Client: The target is a DUF5659 domain-containing protein from a Pseudomonadota bacterium: MPPQGKITTTDIFKGAYFLCCGCDLDSIAFNRTVRNVQIAEFWIKGADIEVLDRDYRSGKARINPLQFREALNHLRDLLFKAKDERKRRESE

The starting binder is a nanobody: QVQLVESGGGSVQAGGSLRLSCAASGTTSTLYMMGWFRQAPGKEREGVAALLVASDRTYYADSVKGRFTVSLDNAKNTVYLQMNSLKPEDTALYYCAAKRPYSSKWDKPELYSYWGQGTQVTVSA

A model of the two together, with the target as the first chain:
């Protein structure tokens, strides 16, 4: 099995694009910016991730918009669940 | 609410070719992957080939790479499996399958929610 690349992104739309292209969401991490704003980072792995990232940034990505919408909704649901679980842990 | 109907199976001599079709109907916009599994008598069902509906990336079992091609015709909601250079060990019941979970694991039958009834492929020596 070929090794998989990893990337992080705070851009949920890029995250959904990666899912549509066969990458896996590894985890969602929460960090704080220098302005103390909580930000979510999507940790994503995939075999062709460098090529996929380049295609996204250069405007060459081609995906079906209905499936993109579904992938985006999926990530939004996961982000909500992760925020909720983090909030629960912090209130103990 | 997805129905899958396979066709195109049959008997062929070793070295021959067959093309399987799988017509999908229903709420197909929610599908992440579609693909083909096969099961020979006395063996476990195994993944043969799959593709991502959104981006046309494809996956193949090592045993069929270079001989089989999976493709999708979005206008017809139909996935195909072109099987060339067939061998007797390709003899099996072939199933079309589709899944919704966002996982690159293409060959795990437990992740697939929709299945066709299967079409028999028999390859004689």
């Amino acid at each position: 099995m070929p090794p998989q690349g990893k990337i992080t992104t705070t851009d949920i739309f890029k995250g959904a694009y990666f899912l549509c292209c066969g990458c896996d969401l590894d985890s969602i991490a929460f960090n704080r910016t220098v302005r103390n704003v909580q930000i979510a980072e999507f940790w994503i792995k995939g075999a062709d991730i460098e090529v996929l990232d380049r295609d996204y940034r250069s405007g060459k990505a081609r995906i079906n918009p209905l499936q993109f919408r579904e992938a985006l909704n999926h990530l939004r649901d996961l982000l909500f669940k992760a925020k909720d679980e983090r909030k629960r842990r912090e209130s103990e | 609410q997805v129905q899958l109907v396979e066709s195109g199976g049959g008997s062929v001599q070793a070295g021959g070719s067959l093309r399987l079709s799988c017509a999908a109907s229903g709420t197909t916009s929610t599908l992440y992957m579609m693909g083909w599994f096969r099961q020979a008598p006395g063996k476990e069902r195994e993944g043969v080939a799959a593709l991502l509906v959104a981006s046309d990336r494809t996956y193949y079992a090592d045993s069929v790479k270079g001989r089989f091609t999976v493709s999708l015709d979005n206008a017809k909601n139909t996935v195909y499996l072109q099987m060339n250079s067939l061998k007797p060990e390709d003899t099996a019941l072939y199933y079309c399958a589709a899944k919704r979970p966002y996982s690159s694991k293409w060959d795990k039958p437990e992740l697939y929610s929709y299945w066709g009834q299967g079409t028999q492929v028999t390859v004689s020596a």

Consultant: Every structure and every verdict on binding here is computed rather than measured.

Client: Numbering sequentially along each chain, the binder's Leu52 in CDR2 packs against target Cys21 and Gly22. If the L52N variant were built, would it be expected to bind better than the starting design?

Consultant: Probably not; it is predicted to fall far short, with no reliable docked arrangement. Asparagine is close to leucine in size but polar, so it presumably makes a poor cover for this small patch.

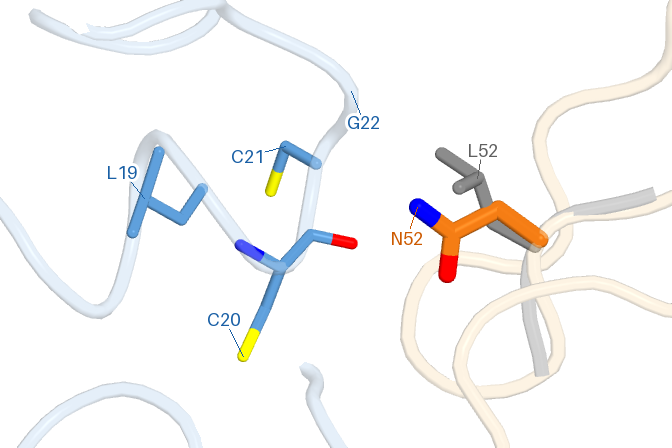
L52N laid onto the earlier pose by target Leu19, Cys20, Cys21 and Gly22, with the old side chain gray, the new one orange and target residues blue. Here and below, any dashes link polar atoms that lie close in one sampled model; the description keeps to bonds found in a majority of the models.

Client: L52V keeps a hydrophobic residue over that Cys21 and Gly22 patch. Is predicted binding lower or higher?

Consultant: Much lower, and the model cannot place the binder with confidence. Valine is shorter and branches next to the backbone, which suggests that leucine's reach and shape matter as well as its greasiness.

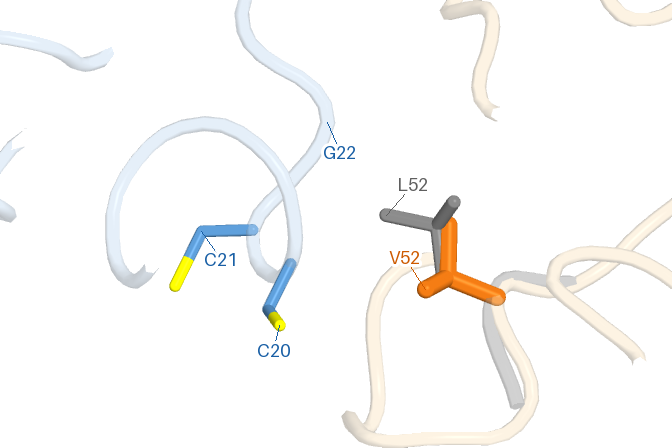
L52V laid onto the earlier pose, near target Cys20, Cys21 and Gly22.

Client: In CDR1, Tyr32 packs against target Leu19 and hydrogen-bonds to its backbone. True or false: Y32F would boost predicted affinity.

Consultant: False; it goes down, and the pose becomes uncertain. Phenylalanine keeps the ring but lacks the hydroxyl, so the lost backbone hydrogen bond is the likely cost.

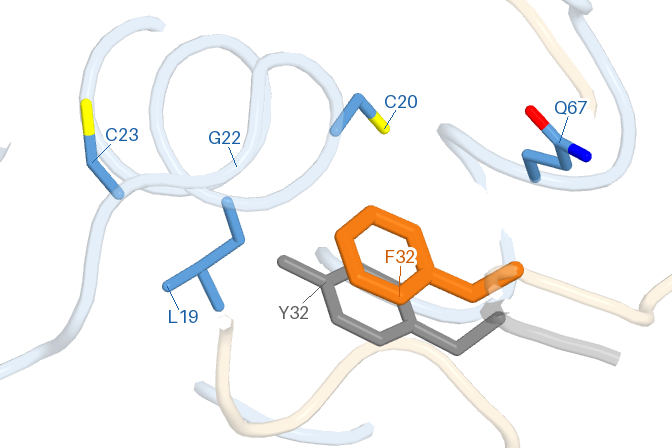
Y32F with target Leu19, Cys20, Gly22, Cys23 and Gln67.

Client: Ser103 in CDR3 only grazes target Asp24. Would an S103T variant be expected to beat the starting design?

Consultant: Most likely, yes, so it becomes the incumbent, the design to beat. Thr103 also just brushes Asp24, and the contacts do not explain the gain. Threonine's branching might steady the loop, but that is conjecture.

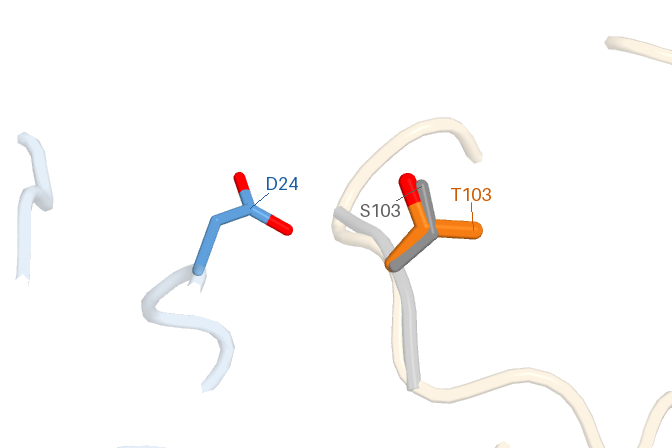
S103T beside target Asp24.

Client: Back in CDR1, Ser29 rests against target Leu66. Is modelled binding lower or higher after S29T?

Consultant: Higher, and the incumbent now carries both threonines. Thr29 makes glancing contact with target Leu66, Gln67 and Glu70. An added methyl group may suit a leucine neighbor, though such light contacts are thin evidence.

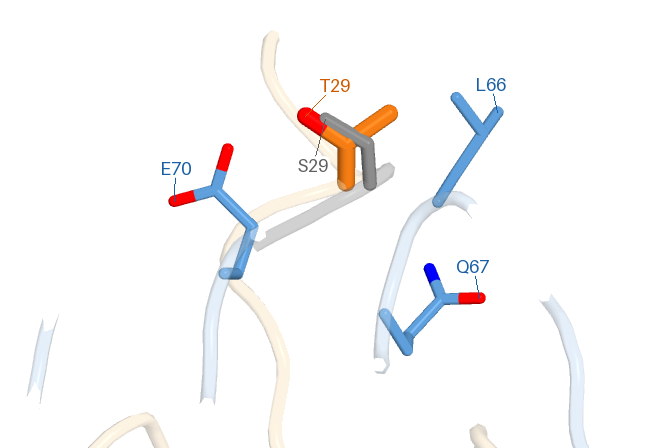
S29T alongside target Leu66, Gln67 and Glu70.

Client: Arg57 in CDR2 lies against target Cys21, hydrogen-bonds to its backbone and forms a salt bridge with target Asp48. True or false: R57I would raise predicted affinity.

Consultant: False; it drops steeply, and no dependable pose emerges. Isoleucine's side chain offers neither a positive charge nor a hydrogen-bond donor, so it probably forfeits both polar links at once.

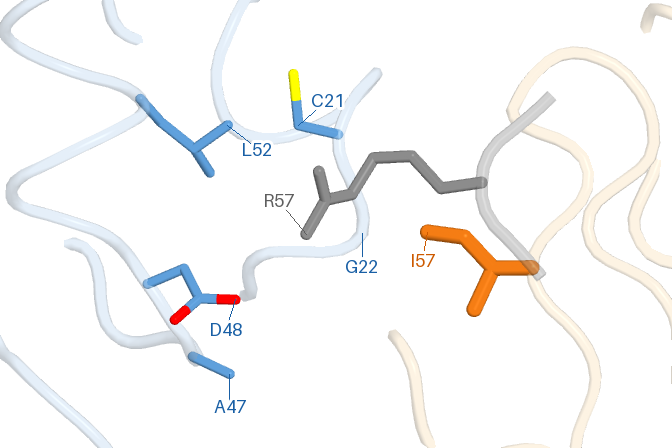
R57I near target Cys21, Gly22, Ala47, Asp48 and Leu52.

Client: T103S would restore serine where the binder's Thr103 skims target Asp24, while keeping Thr29. Would that variant outdo the incumbent in the predictions?

Consultant: No, it would trail by a wide margin. Ser103 does form a hydrogen bond with Asp24, so the contacts fail to account for the loss. An extra hydrogen bond does not guarantee a better design, and Thr103 stays.

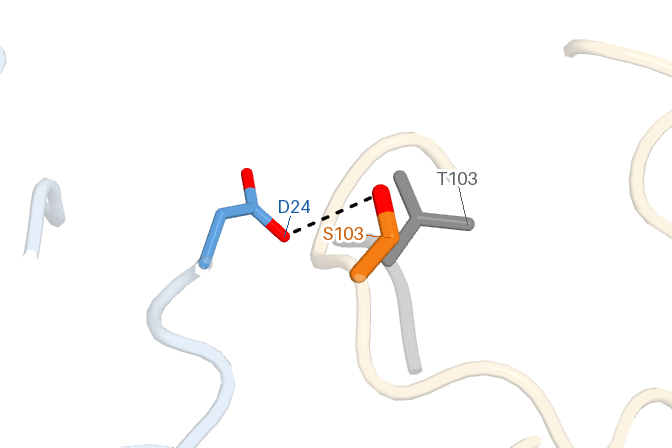
T103S next to target Asp24.

Client: The binder's Thr29 lightly touches target Leu66, Gln67 and Glu70. Does computed binding fall or rise with T29D?

Consultant: It falls sharply, leaving the binder's placement in doubt. Aspartate would bring a negative charge close to Glu70 and the nonpolar Leu66, plausibly an unfavorable setting on both counts.

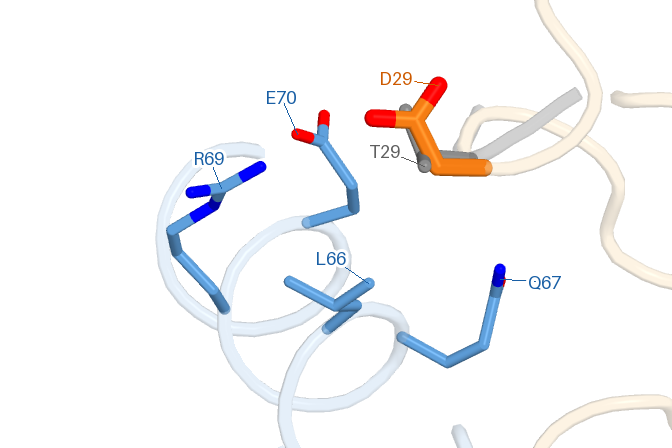
T29D with target Leu66, Gln67, Arg69 and Glu70.

Client: Tyr59 in CDR2 has only marginal contact with target Gly22. True or false: Y59L would improve predicted affinity.

Consultant: True, it goes up, and Leu59 joins Thr29 and Thr103 in the incumbent. The leucine has no consistent contact with the target, so the cause is unclear. It may act indirectly, through the neighboring CDR2 residues.

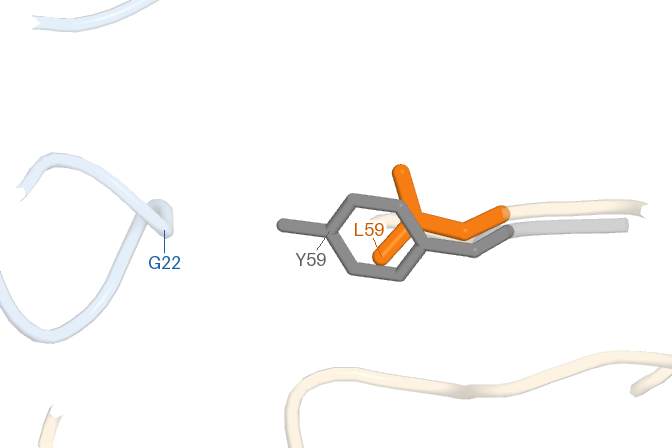
Y59L near target Gly22.

Client: Y32S puts a small hydroxyl-bearing residue where the binder's Tyr32 packs on target Leu19 and bonds to its backbone. Would it be expected to beat the incumbent?

Consultant: Probably not; it would fall far behind. Ser32 loses regular contact with the target, and a new hydrogen bond from the binder's Thr103 to target Asp24 does not compensate. A hydroxyl apparently helps only when the ring carries it far enough out.

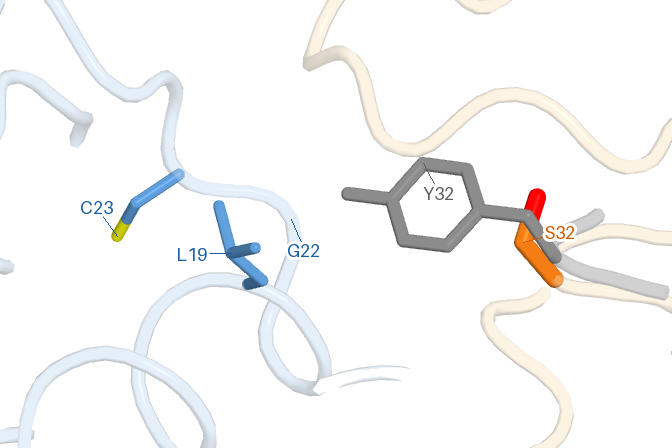
Y32S with target Leu19, Gly22 and Cys23.

Client: L52S replaces the binder's leucine over target Cys21 and Gly22. Is predicted binding weaker or stronger?

Consultant: Far weaker, with no trustworthy pose. Serine is both small and polar. Taken with asparagine and valine, it suggests that this spot needs a nonpolar side chain of leucine's length.

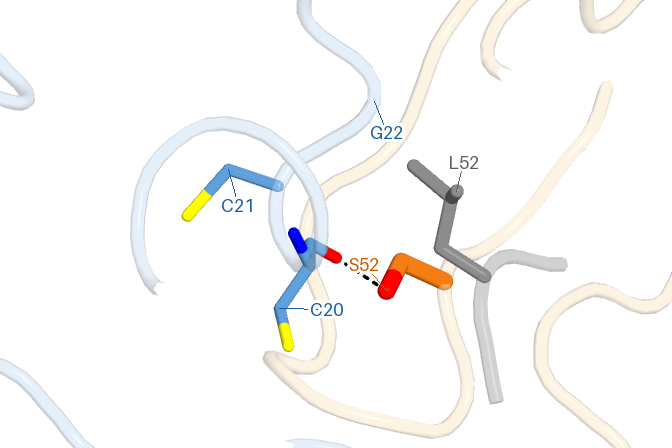
L52S laid onto the earlier pose, near target Cys20, Cys21 and Gly22.

Client: True or false: Y32W, a larger aromatic in place of the tyrosine that packs and hydrogen-bonds at target Leu19, would boost modelled affinity.

Consultant: False; it goes down a long way, and the docking is uncertain. Tryptophan can donate a hydrogen bond, but from a different position on a bulkier ring. Of the residues tried here, only tyrosine seems to combine the fit with a well-placed donor.

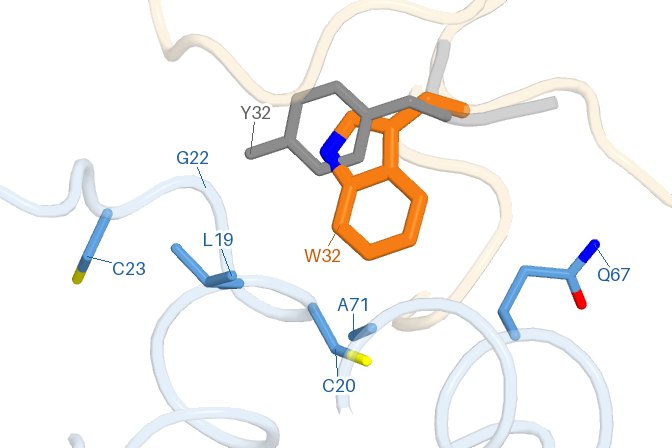
Y32W among target Leu19, Cys20, Gly22, Cys23, Gln67 and Ala71.

Client: In the incumbent with Leu59, the binder's Thr29 packs against target Leu66. Would T29D be expected to come out ahead on this background?

Consultant: Probably not; it would fall short. This time the pose is readable, and it puts Asp29 close to target Glu70, supporting the idea of repulsion between like charges. The binder's Tyr102 gains a hydrogen bond to the Glu70 backbone, but that is not enough.

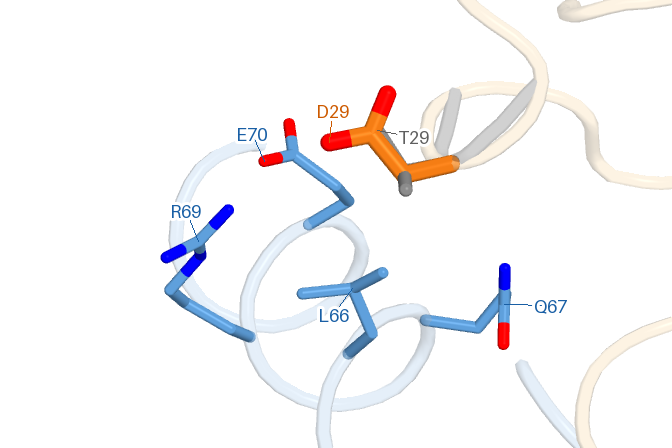
T29D on the Leu59 background, with target Leu66, Gln67, Arg69 and Glu70.

Client: The binder's Arg57 still engages target Cys21 and Asp48. With Leu59 present, is predicted binding lower or higher after R57I?

Consultant: Much lower, again without a convincing pose. The nearby leucine does not appear to make the arginine's salt bridge and hydrogen bond dispensable.

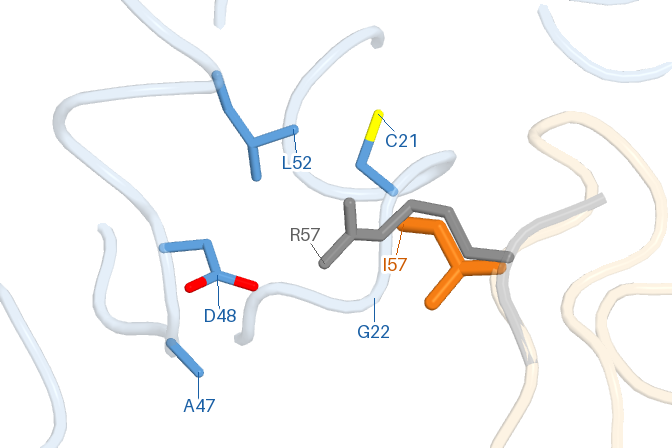
R57I laid onto the earlier pose, near target Cys21, Gly22, Ala47, Asp48 and Leu52.

Client: Leu31 in CDR1 just brushes target Gln67. True or false: L31F would increase computed affinity.

Consultant: False; it decreases. Phe31 finds no lasting contact with the target, so the extra bulk adds no packing. So little contact is lost that the reason for the decline remains open.

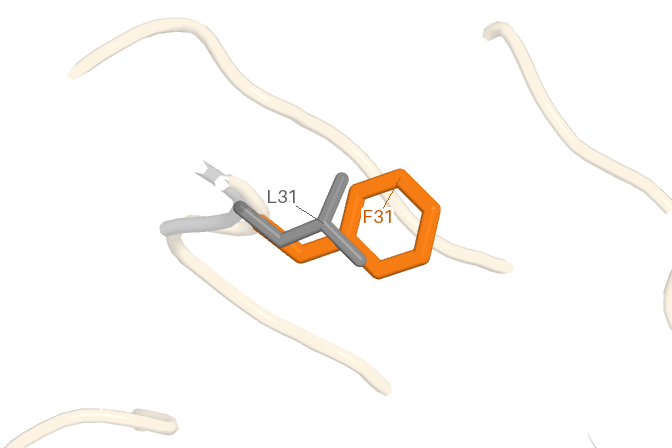
L31F, with no target residue close enough to be drawn.

Client: Thr28, also in CDR1, sits at the fringe of target Gln67. If a T28A variant were made, should it outperform the incumbent?

Consultant: Probably not; it is predicted to bind less well. Ala28 still grazes Gln67, and the backbone of the binder's Thr29 even gains a hydrogen bond to that residue. The contacts offer no explanation, though threonine might help shape the loop.

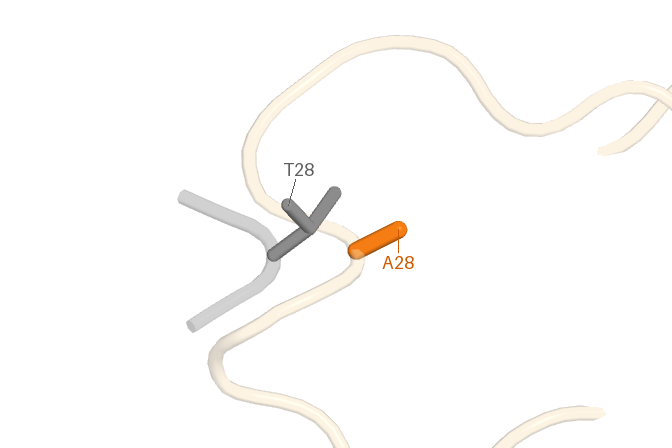
T28A, with no target residue near enough to appear.

Client: R57F puts an aromatic ring in place of the arginine that links to target Cys21 and Asp48. Does modelled binding go down or up?

Consultant: Down, by a lot, and the model settles on no firm pose. Phenylalanine is large but, like isoleucine, cannot pair with Asp48 or donate a side-chain hydrogen bond. Nonpolar bulk seems to be no substitute for that chemistry.

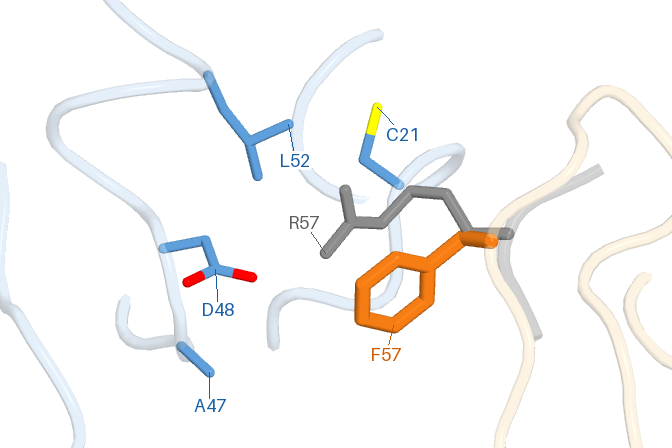
R57F laid onto the earlier pose, near target Cys21, Ala47, Asp48 and Leu52.

Client: Ser55 in CDR2 hydrogen-bonds to the backbone of target Cys20 and packs against Cys21. True or false: S55T would boost predicted affinity.

Consultant: False; it stays about level, so the incumbent keeps its serine. Thr55 preserves the hydrogen bond and packs against both cysteines. The shared hydroxyl probably does the useful work, with the methyl merely tolerated.

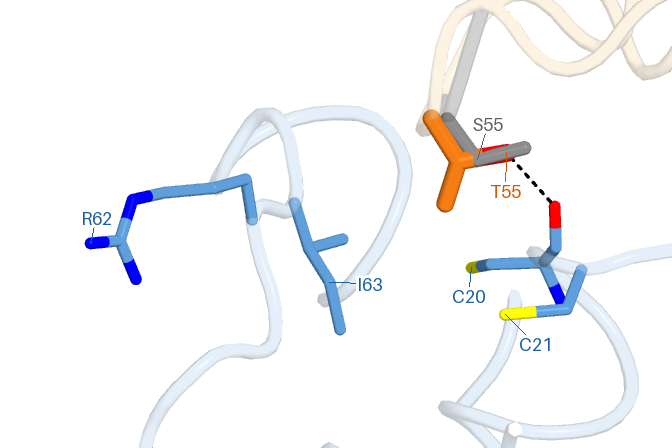
S55T with target Cys20, Cys21, Arg62 and Ile63.

Client: Which design is best overall?

Consultant: The one carrying S29T, Y59L and S103T. It is predicted to bind far better than the starting design, although confidence in its interface is only moderate.

Its sequence is: QVQLVESGGGSVQAGGSLRLSCAASGTTTTLYMMGWFRQAPGKEREGVAALLVASDRTLYADSVKGRFTVSLDNAKNTVYLQMNSLKPEDTALYYCAAKRPYTSKWDKPELYSYWGQGTQVTVSA

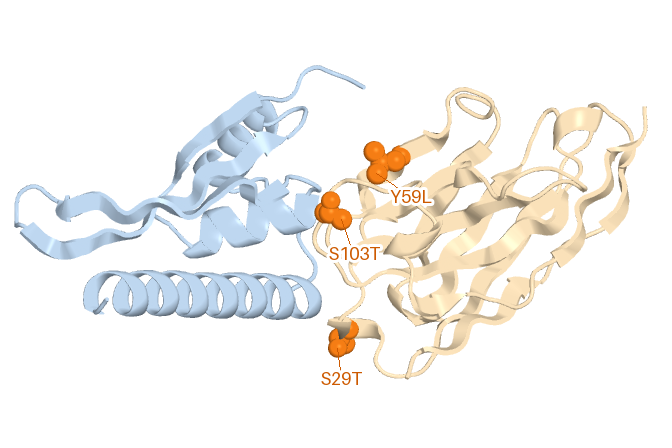
The final complex, with the target pale blue, the binder pale orange and the side chains that differ from the start as orange spheres.

Client: What does this target want from a binder?

Consultant: The predictions favor a close fit around target Leu19 through Gly22, where a helix ends and offers its backbone for hydrogen bonds. On the binder, that means tyrosine at 32 for packing and bonding at Leu19, leucine at 52 over Cys21 and Gly22, and serine or threonine at 55 for the Cys20 backbone. Arginine at 57 bridges the Cys21 backbone and Asp48.

Other contacts persist but are untested by any change. The binder's Val53 and Ala54 pack against target Gln67, with Ala54 also meeting Cys20 and forming a backbone hydrogen bond with Asn64. The binder's Tyr102 lies against target Leu19, Ala71 and His74 and bonds to the Ala71 backbone, while its Ser104 hydrogen-bonds to target Asp24.

The predicted gains come from the binder's margins: threonine at 29 and 103, and leucine at 59, for reasons the contacts leave largely unexplained. The models also prefer keeping Thr28 and Leu31. They argue against a negative charge at 29 beside target Glu70, shorter or polar residues at 52, nonpolar replacements for Arg57, and giving up either the ring or the hydroxyl of Tyr32.